# Nanobody contacts with the peptide chaperone PqqD

The nanobody covered a mostly hydrophobic surface of PqqD, the Paracoccus pyrroloquinoline quinone biosynthesis peptide chaperone. The patch spanned neighbouring helices, a strand and connecting loops, with an aspartate and a glutamine to one side.

Target sequence: MTVQNRVAPAEPGDPGFVAPDPDPPLTDDTVPYLPRGVRLAHDRVRDMRVLLAPERAIQLVAIGDAILSALDGRTLGRIVADLAAAYGAPRDQIDADVRAFLQGLIDRRMVFVRLP

Starting nanobody: QVQLQESGGGLVQAGGSLTLSCAVSGLTRPIGVMGWFRQAPGKEREFVAAIVSIDGSTYYTDSVKGRFTISRDNAKNTVFLQMNSLKPEDTAVYYCAAETNLFALLPFDEAFYAYWGQGTQVTVSS

Predicted complex (target, then binder):
């Protein structure tokens, strides 16, 4: 094993440091995902699904679990279409409500967004 | 305007039962979740129960599980809270709350409900 397989990123304050780009906005063509350290789990004490992060947990109702379980590499547009089909609700309402749910988690840094 | 009106509160002896109801009017969108909260004197308002419209699932705070049942009459936009085996600790003002987002992030958190009733007093005597 050689040191050249491991290049440390520049640290704040180093010459040449560049701040990471912000995540892209949540749009139909972007991919929401759970960042490292955030995962779905089962809370055995409450018999409920939870979204776990390093210093907090959010208890999930069934539909919240369904949305977060769909964060598997699909674009937001595809997720909305699949949920609209599964629940038989108007697409426009599903789209608005899913975006509001995910945006709340993005604001809490529990969901991130990337380009495909 | 959206209005939530609670009814069914009153005085009851410990071990007794009450049914609260909440009628909702003035909505332009279907209700996504309805909940009950309560506030005892000198305490913060706390979650009691919720019913999620899209799948009918129900959720309860631990101290009321097995004693309280939330239910809904979809035809009338009315939610009910059946309260059995009442204890003096259940004495509080009970508030109905509603949210139209089908995917309420935290139905346990009062901050996510857009619409509130004025409350109905429940008093459980020992």
């Amino acid at each position: 094993m050689t040191v050249q397989n491991r290049v440390a990123p520049a640290e704040p304050g180093d010459p040449g440091f560049v701040a990471p780009d912000p995540d892209p906005p949540l749009t139909d063509d972007t991919v929401p995902y759970l960042p490292r350290g955030v995962r779905l789990a089962h809370d055995r004490v409450r018999d409920m699904r939870v979204l776990l992060a390093p210093e907090r947990a959010i208890q999930l109702v069934a539909i919240g679990d369904a949305i977060l379980s769909a964060l598997d590499g699909r674009t937001l547009g595809r997720i909305v279409a699949d949920l609209a089909a599964a629940y038989g609700a108007p697409r426009d309402q599903i789209d608005a409500d899913v975006r509001a749910f995910l945006q709340g988690l993005i604001d809490r840094r529990m969901v991130f967004v990337r380009l495909p | 305007q959206v209005q939530l009106q609670e009814s069914g509160g009153g005085l009851v002896q410990a071990g007794g039962s009450l049914t609260l109801s909440c009628a909702v009017s003035g909505l332009t969108r279907p209700i996504g979740v309805m909940g009950w909260f309560r506030q005892a004197p000198g305490k913060e308002r706390e979650f009691v129960a919720a019913i999620v419209s899209i799948d009918g699932s129900t959720y309860y705070t631990d101290s009321v599980k097995g004693r309280f049942t939330i239910s809904r009459d979809n035809a009338k936009n009315t939610v009910f809270l059946q309260m059995n085996s009442l204890k003096p600790e259940d004495t509080a003002v009970y508030y109905c709350a509603a949210e139209t987002n089908l995917f309420a992030l935290l139905p346990f958190d009062e901050a996510f409900y857009a619409y509130w009733g004025q409350g109905t007093q429940v008093t459980v005597s020992s």

Structures and outcomes alike were computed, with a predicted interface score standing in for any assay. A script chose the swaps, and each design was compared with the parent sequence, the best up to that point. Numbering is sequential along each chain rather than by an antibody scheme. Residues are the nanobody's unless assigned to the target.

## Design 1

The swaps were I54->V and Y59->F in CDR2, and T100->E in CDR3. I54 had rested against target I63 and Y87, Y59 had touched target M48 and V61 and hydrogen-bonded to the target's A62 backbone, and T100 had grazed target D97.

Predicted affinity was far lower, and the complex could not be modelled reliably. Losing the tyrosine hydroxyl, or placing an acid near target D97, could have been responsible.

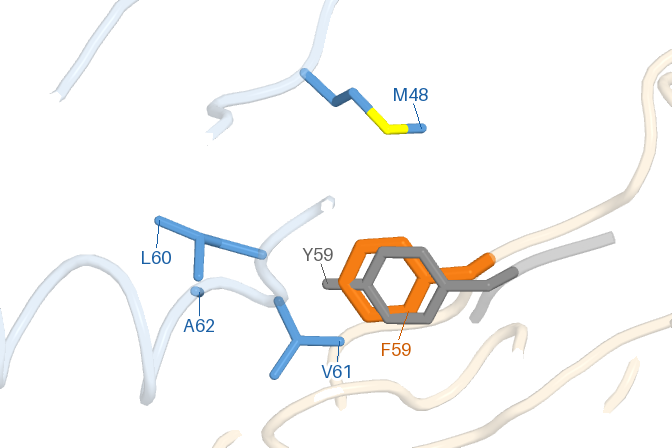
Y59->F beside target M48, V61 and A62, with the old side chain gray, the new one orange and target residues blue. Only one of the repeated predictions is pictured each time, with dashes for its possible hydrogen bonds; the text goes by what most predictions agree on, which may be fewer bonds.

## Design 2

L105->I, L106->P and F108->Y all lay in CDR3. L105 had contacted target F101 and L105, L106 had met target I58, and F108 had covered target M48, Q59 and V61.

This design was inferior by the score, and its placement was uncertain. Proline may have distorted the loop, though the swaps could not be separated.

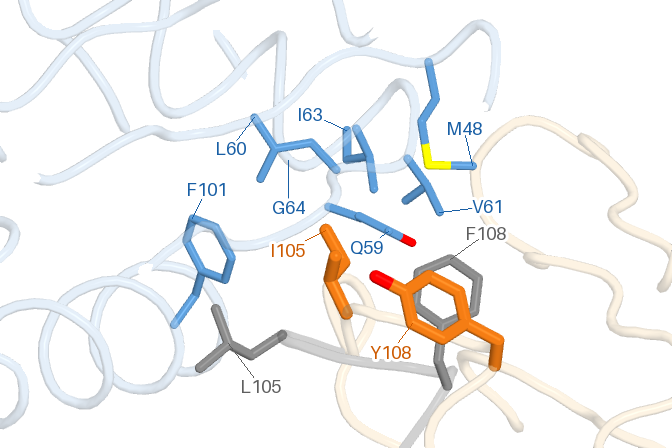
L105->I and F108->Y near target M48, V61 and F101.

## Design 3

L102->D and P107->E added two acids to CDR3. L102 had lain against target Q93 and D97, with a backbone hydrogen bond to the latter, while P107 had touched target V61.

A much weaker binder was expected, and no dependable pose emerged. Target D97 would probably repel one carboxylate, and the other would make a poor partner for valine.

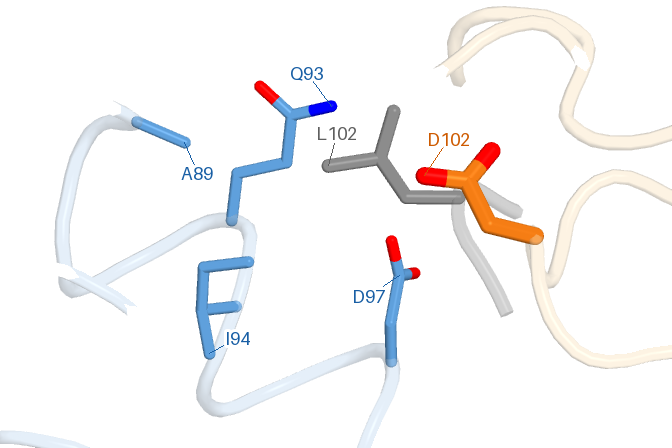
L102->D beside target Q93, I94 and D97.

## Design 4

I54->L in CDR2 accompanied L105->W in CDR3. I54 had contacted target I63 and Y87, and L105 had contacted target F101 and L105.

The pair was predicted to boost binding and entered the parent sequence. Both positions kept their partners, and W105 also reached target I58 and L60. The broad indole may have buried more hydrophobic surface, although L54 could have contributed too.

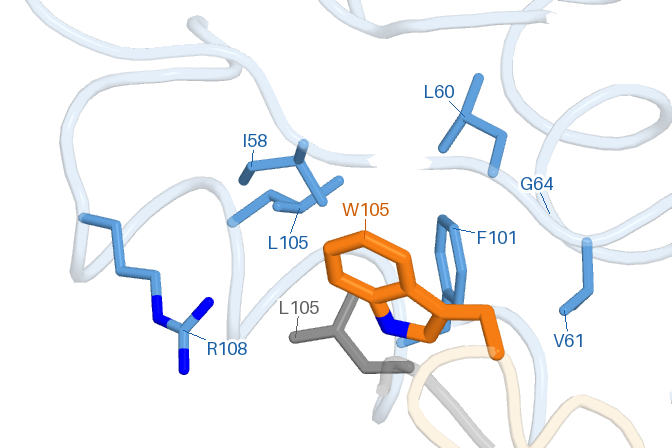
L105->W among target I58, L60, F101 and L105.

## Design 5

This design combined L54->F, Y59->R and L102->S. L54 had sat against target I63 and Y87, Y59 had engaged target V61 and A62, and L102 had met target Q93 and, through its backbone, target D97.

It was far inferior by the score and lacked a trustworthy pose. Arginine and serine plausibly gave up hydrophobic contact, and phenylalanine may have been too bulky.

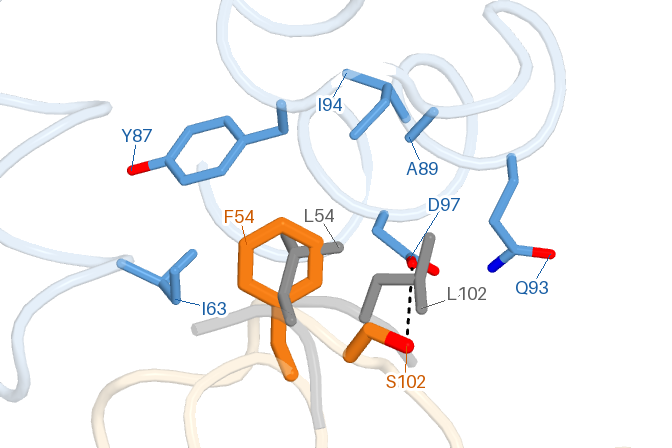
L102->S and L54->F near target I63, Y87, Q93 and D97.

## Design 6

R29->Y and P30->G in CDR1 joined Y59->E. R29 had formed a salt bridge with target D97, P30 had brushed target Q93, and Y59 had contacted target V61 and the A62 backbone.

Predicted affinity was much lower, with the binding position unresolved. Tyrosine could not replace the charge pair, glutamate could not mimic an aromatic ring, and glycine may have loosened CDR1.

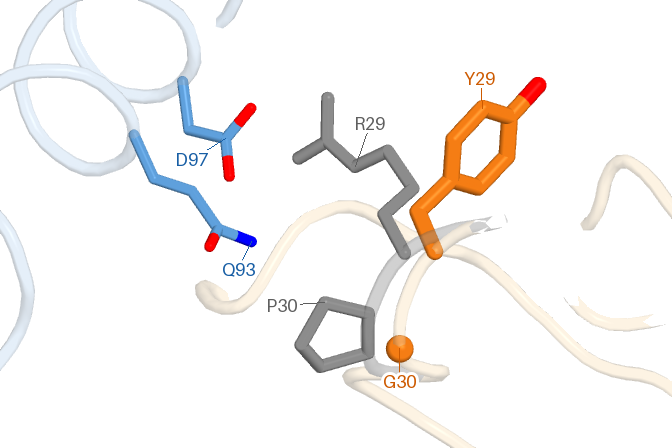
R29->Y and P30->G near target Q93 and D97, with the variant laid onto the earlier design's pose.

## Design 7

L54->V and Y59->E altered CDR2 alone, where L54 had touched target I63 and Y87 and Y59 had engaged target V61 and A62.

The swaps were predicted to diminish binding sharply, and no credible pose was found. CDR2 therefore seemed important, whether through leucine's reach or tyrosine's ring and hydroxyl.

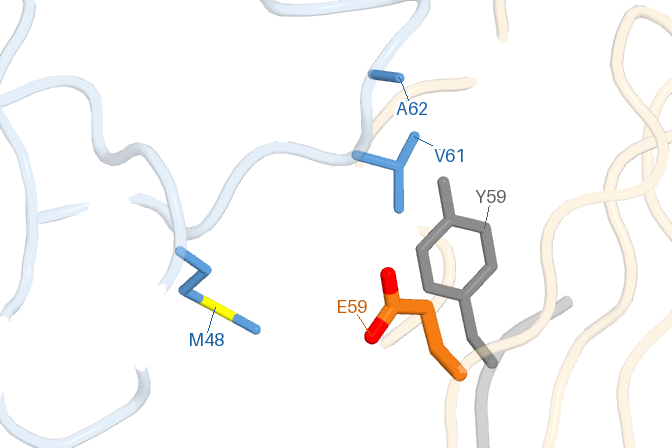
Y59->E beside target M48, V61 and A62.

## Design 8

P30->I was made with W105->I and L106->F. P30 had only skimmed target Q93, W105 had spanned target I58, L60, F101 and L105, and L106 had lightly touched target I58 and R108.

The result was expected to be a much stronger binder and became the parent sequence. I30 met target A89 and formed a backbone hydrogen bond with target Q93, perhaps because it had the amide hydrogen that proline lacks. I105 settled against target I63, G64 and F101, F106 leaned on target I58, and L102 reached target I94. The gain likely reflected a closer fit across both loops, with no single swap isolated.

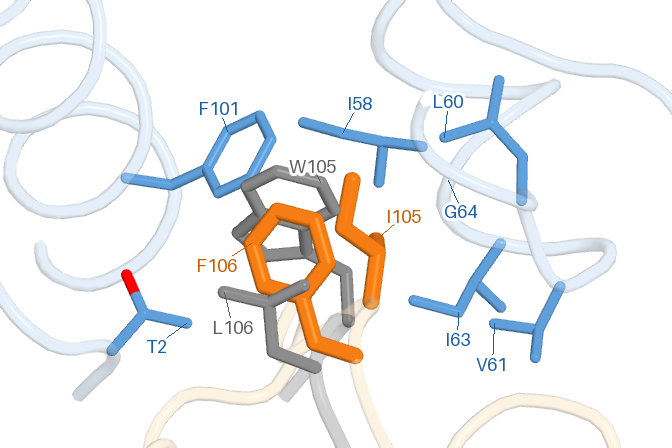
W105->I and L106->F near target I58, I63, G64 and F101.

## Design 9

R29->V and I30->G shortened adjacent CDR1 side chains. R29 had touched target Q93 and paired with target D97, while I30 had engaged target A89 and Q93.

Predicted affinity was far lower. Neither new residue kept a stable contact, and L102 lost target I94, suggesting that CDR1 had secured this edge of the interface.

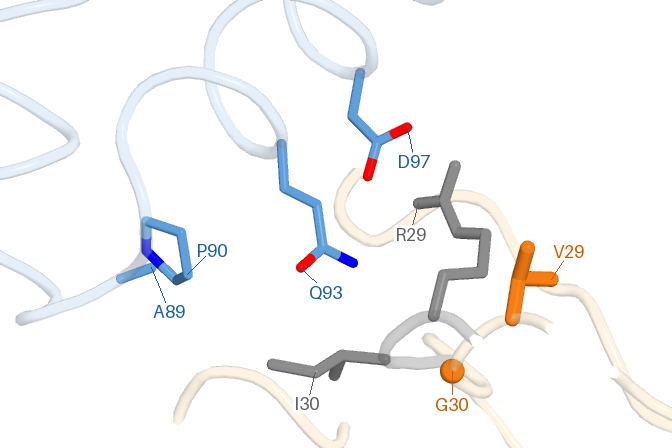
I30->G and R29->V near target A89, Q93 and D97.

## Design 10

The swaps were I30->F, E99->G and F103->M. I30 had engaged target A89 and Q93, E99 had made no lasting contact, and F103 had nestled among target I67, L83, I94, D97, V98 and F101.

A weaker binder was expected. F30 and G99 made no persistent contact, and R29 lost its salt bridge. M103 gained target I63 and Y87 and a backbone hydrogen bond to target D97, but lost target L83 and F101. These gains apparently failed to offset the disengaged CDR1 and the missing ring.

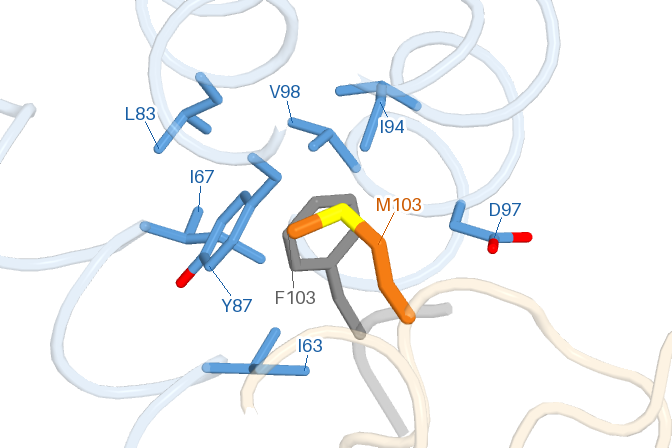
F103->M among target I63, I67, L83, Y87 and I94.

## Design 11

E99->D and A104->P fell in CDR3. E99 had had no regular target partner, and A104 had just reached target I63.

Predicted affinity was essentially unchanged, so the parent sequence stayed. D99 remained out of contact, while P104 pressed against target I63 and I105 lost that partner. F103 traded target L83 for Y87. Gains and losses seemed to cancel.

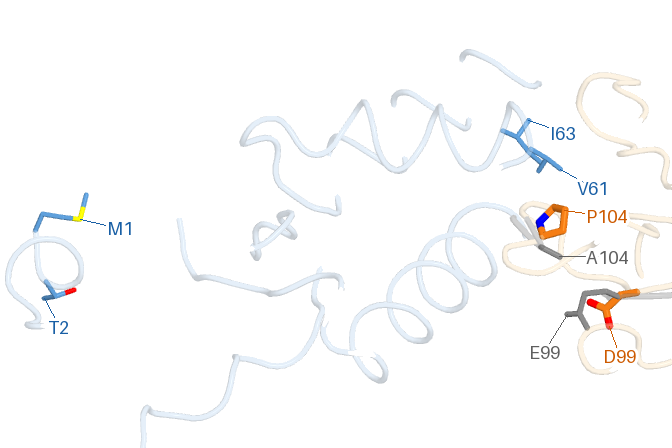
A104->P and E99->D with target V61 and I63.

## Design 12

R29->E was paired with I105->V. R29 had touched target Q93 and formed the salt bridge to target D97, and I105 had contacted target I63, G64 and F101.

The design was inferior by the score. V105 kept the same partners, whereas E29 only grazed target Q93. Charge reversal near target D97 was the likelier cause, though valine's smaller size may also have mattered.

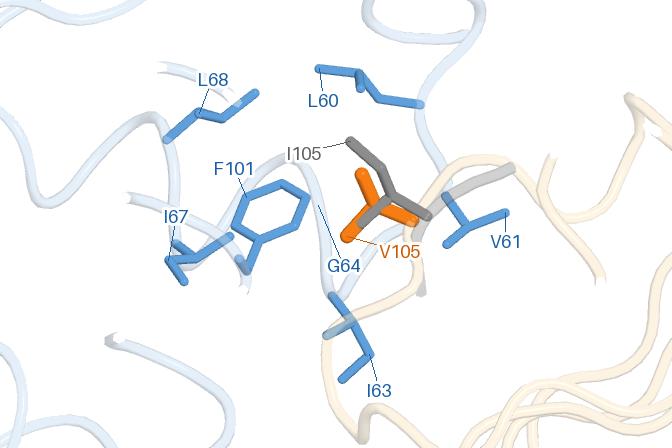
I105->V beside target I63, G64 and F101.

## Design 13

T100->L and F103->L put two leucines into CDR3. T100 had brushed target D97, and F103 had filled the pocket lined by target I67, L83, I94, V98 and F101.

These swaps were predicted to diminish binding greatly. L100 added no contact, and L103 gained target I63 but lost target L83 and I94. Leucine probably filled the pocket less completely than phenylalanine.

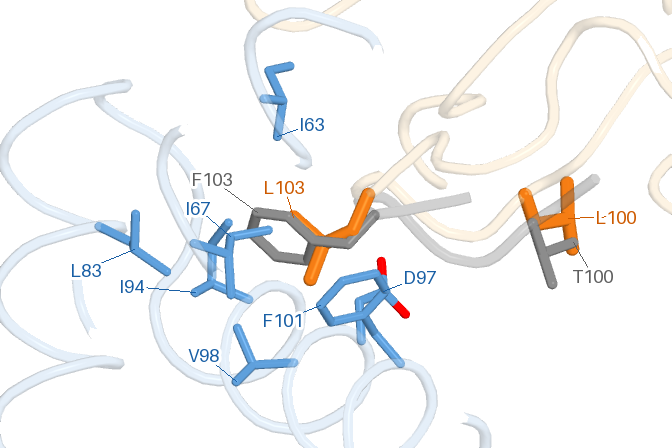
F103->L and T100->L near target L83, I94, D97 and F101.

## Design 14

L54->E, N101->D and F103->E introduced three acids. L54 had touched target I63 and Y87, N101 had hydrogen-bonded to the target's D97 backbone, and F103 had occupied the pocket.

The design was far inferior by the score and could not be placed with confidence. Burying carboxylates among hydrophobic residues is costly, and target D97 likely added repulsion.

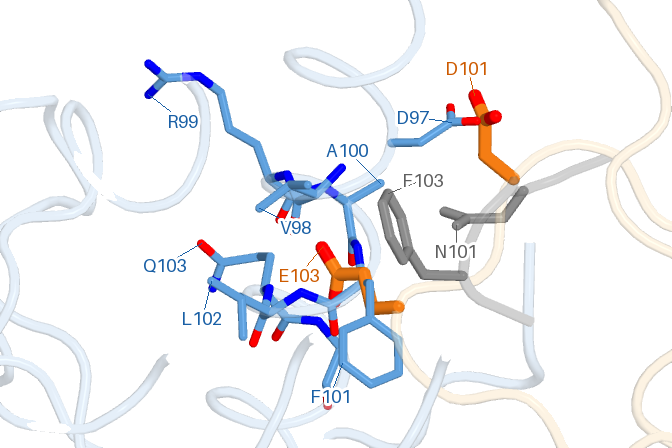
F103->E and N101->D near target D97, V98 and F101, with the variant laid onto the earlier design's pose.

## Design 15

P107->I and F112->Q changed the later part of CDR3. P107 had rested on target V61, and F112 had made glancing contact with target R108.

Predicted affinity was higher, and both swaps joined the parent sequence. I107 kept target V61, I105 now reached it too, and Q112 made no consistent contact. Removing proline may have let the loop settle, but the contacts explained little.

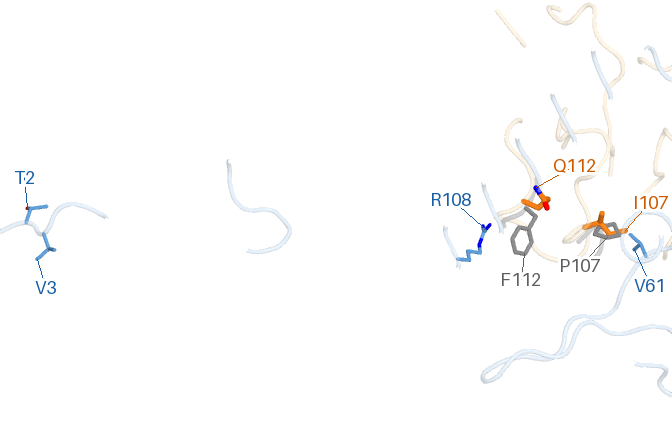
P107->I and F112->Q with target V61 and R108.

## Design 16

N101->K and F103->K placed two lysines in CDR3. N101 had bonded to the target's D97 backbone, and F103 had sat in the hydrophobic pocket.

A far weaker binder was expected. The nanobody shifted, leaving K101 out of contact and K103 just touching target A100, while CDR1 lost its salt bridge and hydrogen bond. The pocket seemed to suit positive charge no better than negative.

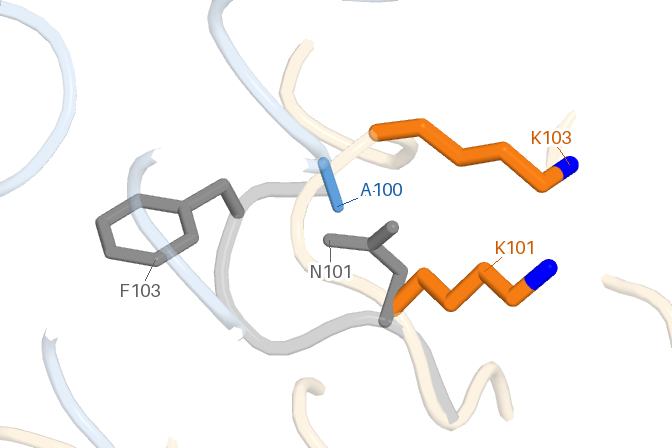
F103->K and N101->K with target A100, with the old binder laid onto the new pose.

## Design 17

F103->M and F106->L removed two rings. F103 had filled the pocket, and F106 had contacted target I58 and L105.

Predicted affinity was much lower. M103 lost target L83, L106 lost target L105, and N101's hydrogen bond disappeared. The smaller, more flexible side chains probably fitted less snugly, though their shares were unknown.

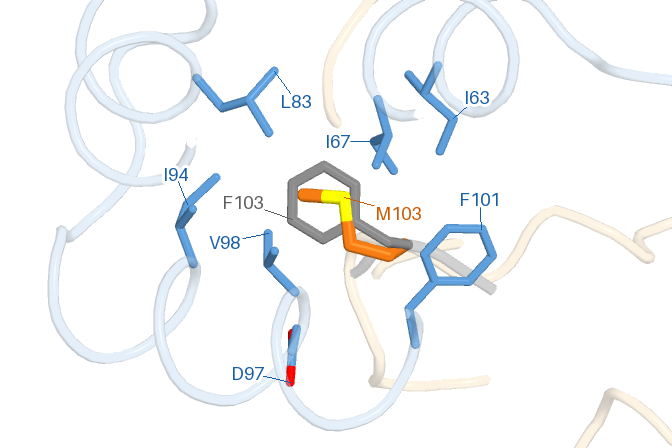
F103->M among target I67, L83, I94 and F101.

## Design 18

The swaps were I30->Y, Y59->H and L102->R. I30 had engaged target A89 and Q93, Y59 had engaged target V61 and A62, and L102 had lain along target Q93, I94 and D97.

The combination was predicted to diminish binding. R102 formed a salt bridge with target D97 and a hydrogen bond with target Q93, but R29 lost both partners. Y30 disengaged, and H59 lost the hydrogen bond to target A62. The new salt bridge seemingly only replaced the old one while other contacts were lost.

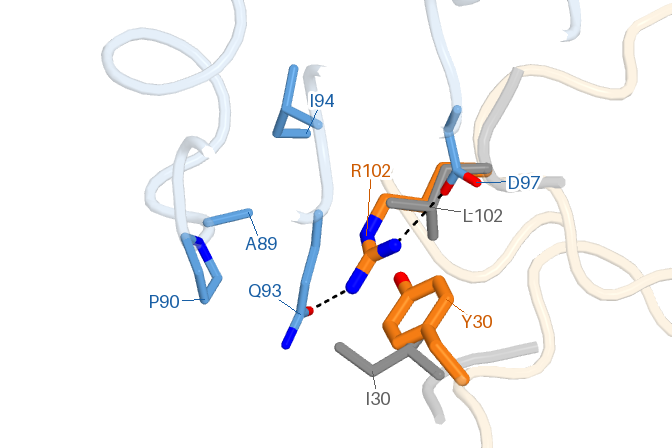
L102->R and I30->Y near target A89, Q93 and D97.

## The resulting nanobody

Design 15 was the best overall, with a confidently modelled interface and far higher predicted affinity than the start. It carried P30->I, I54->L, L105->I, L106->F, P107->I and F112->Q.

Final sequence: QVQLQESGGGLVQAGGSLTLSCAVSGLTRIIGVMGWFRQAPGKEREFVAAIVSLDGSTYYTDSVKGRFTISRDNAKNTVFLQMNSLKPEDTAVYYCAAETNLFAIFIFDEAQYAYWGQGTQVTVSS

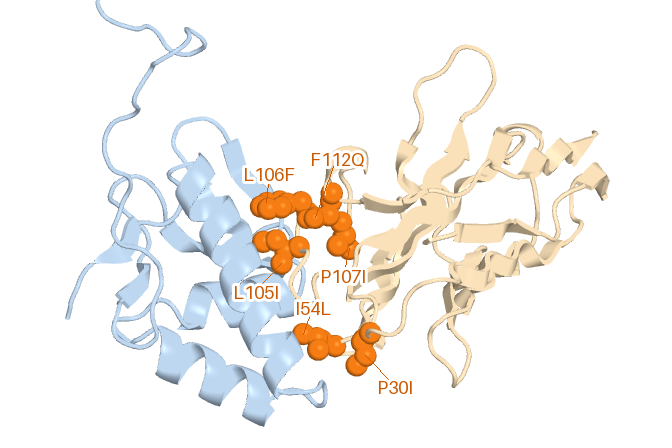
The whole final complex, with the target pale blue, the binder pale orange and side chains that differ from the start as orange spheres.

## What the predictions favored

Swaps always came in groups, so preferences at single positions remained inferences. The predictions favored phenylalanine at 103, in the pocket of target I67, L83, I94, V98 and F101. They favored hydrophobic neighbours too: I105 and I107 against target V61, F106 against target I58 and L105, and L54 against target I63 and Y87. Y59 supplied both a ring for target V61 and a hydrogen bond to the target's A62 backbone.

Around target Q93 and D97, the preferred arrangement was a positive charge from R29, a branched hydrophobic side chain at 30, and hydrogen bonds from N101 and the L102 backbone.

The predictions argued against acids near target D97, either charge in the pocket, smaller side chains at 103, glycine or aromatic rings at 30, and replacing Y59.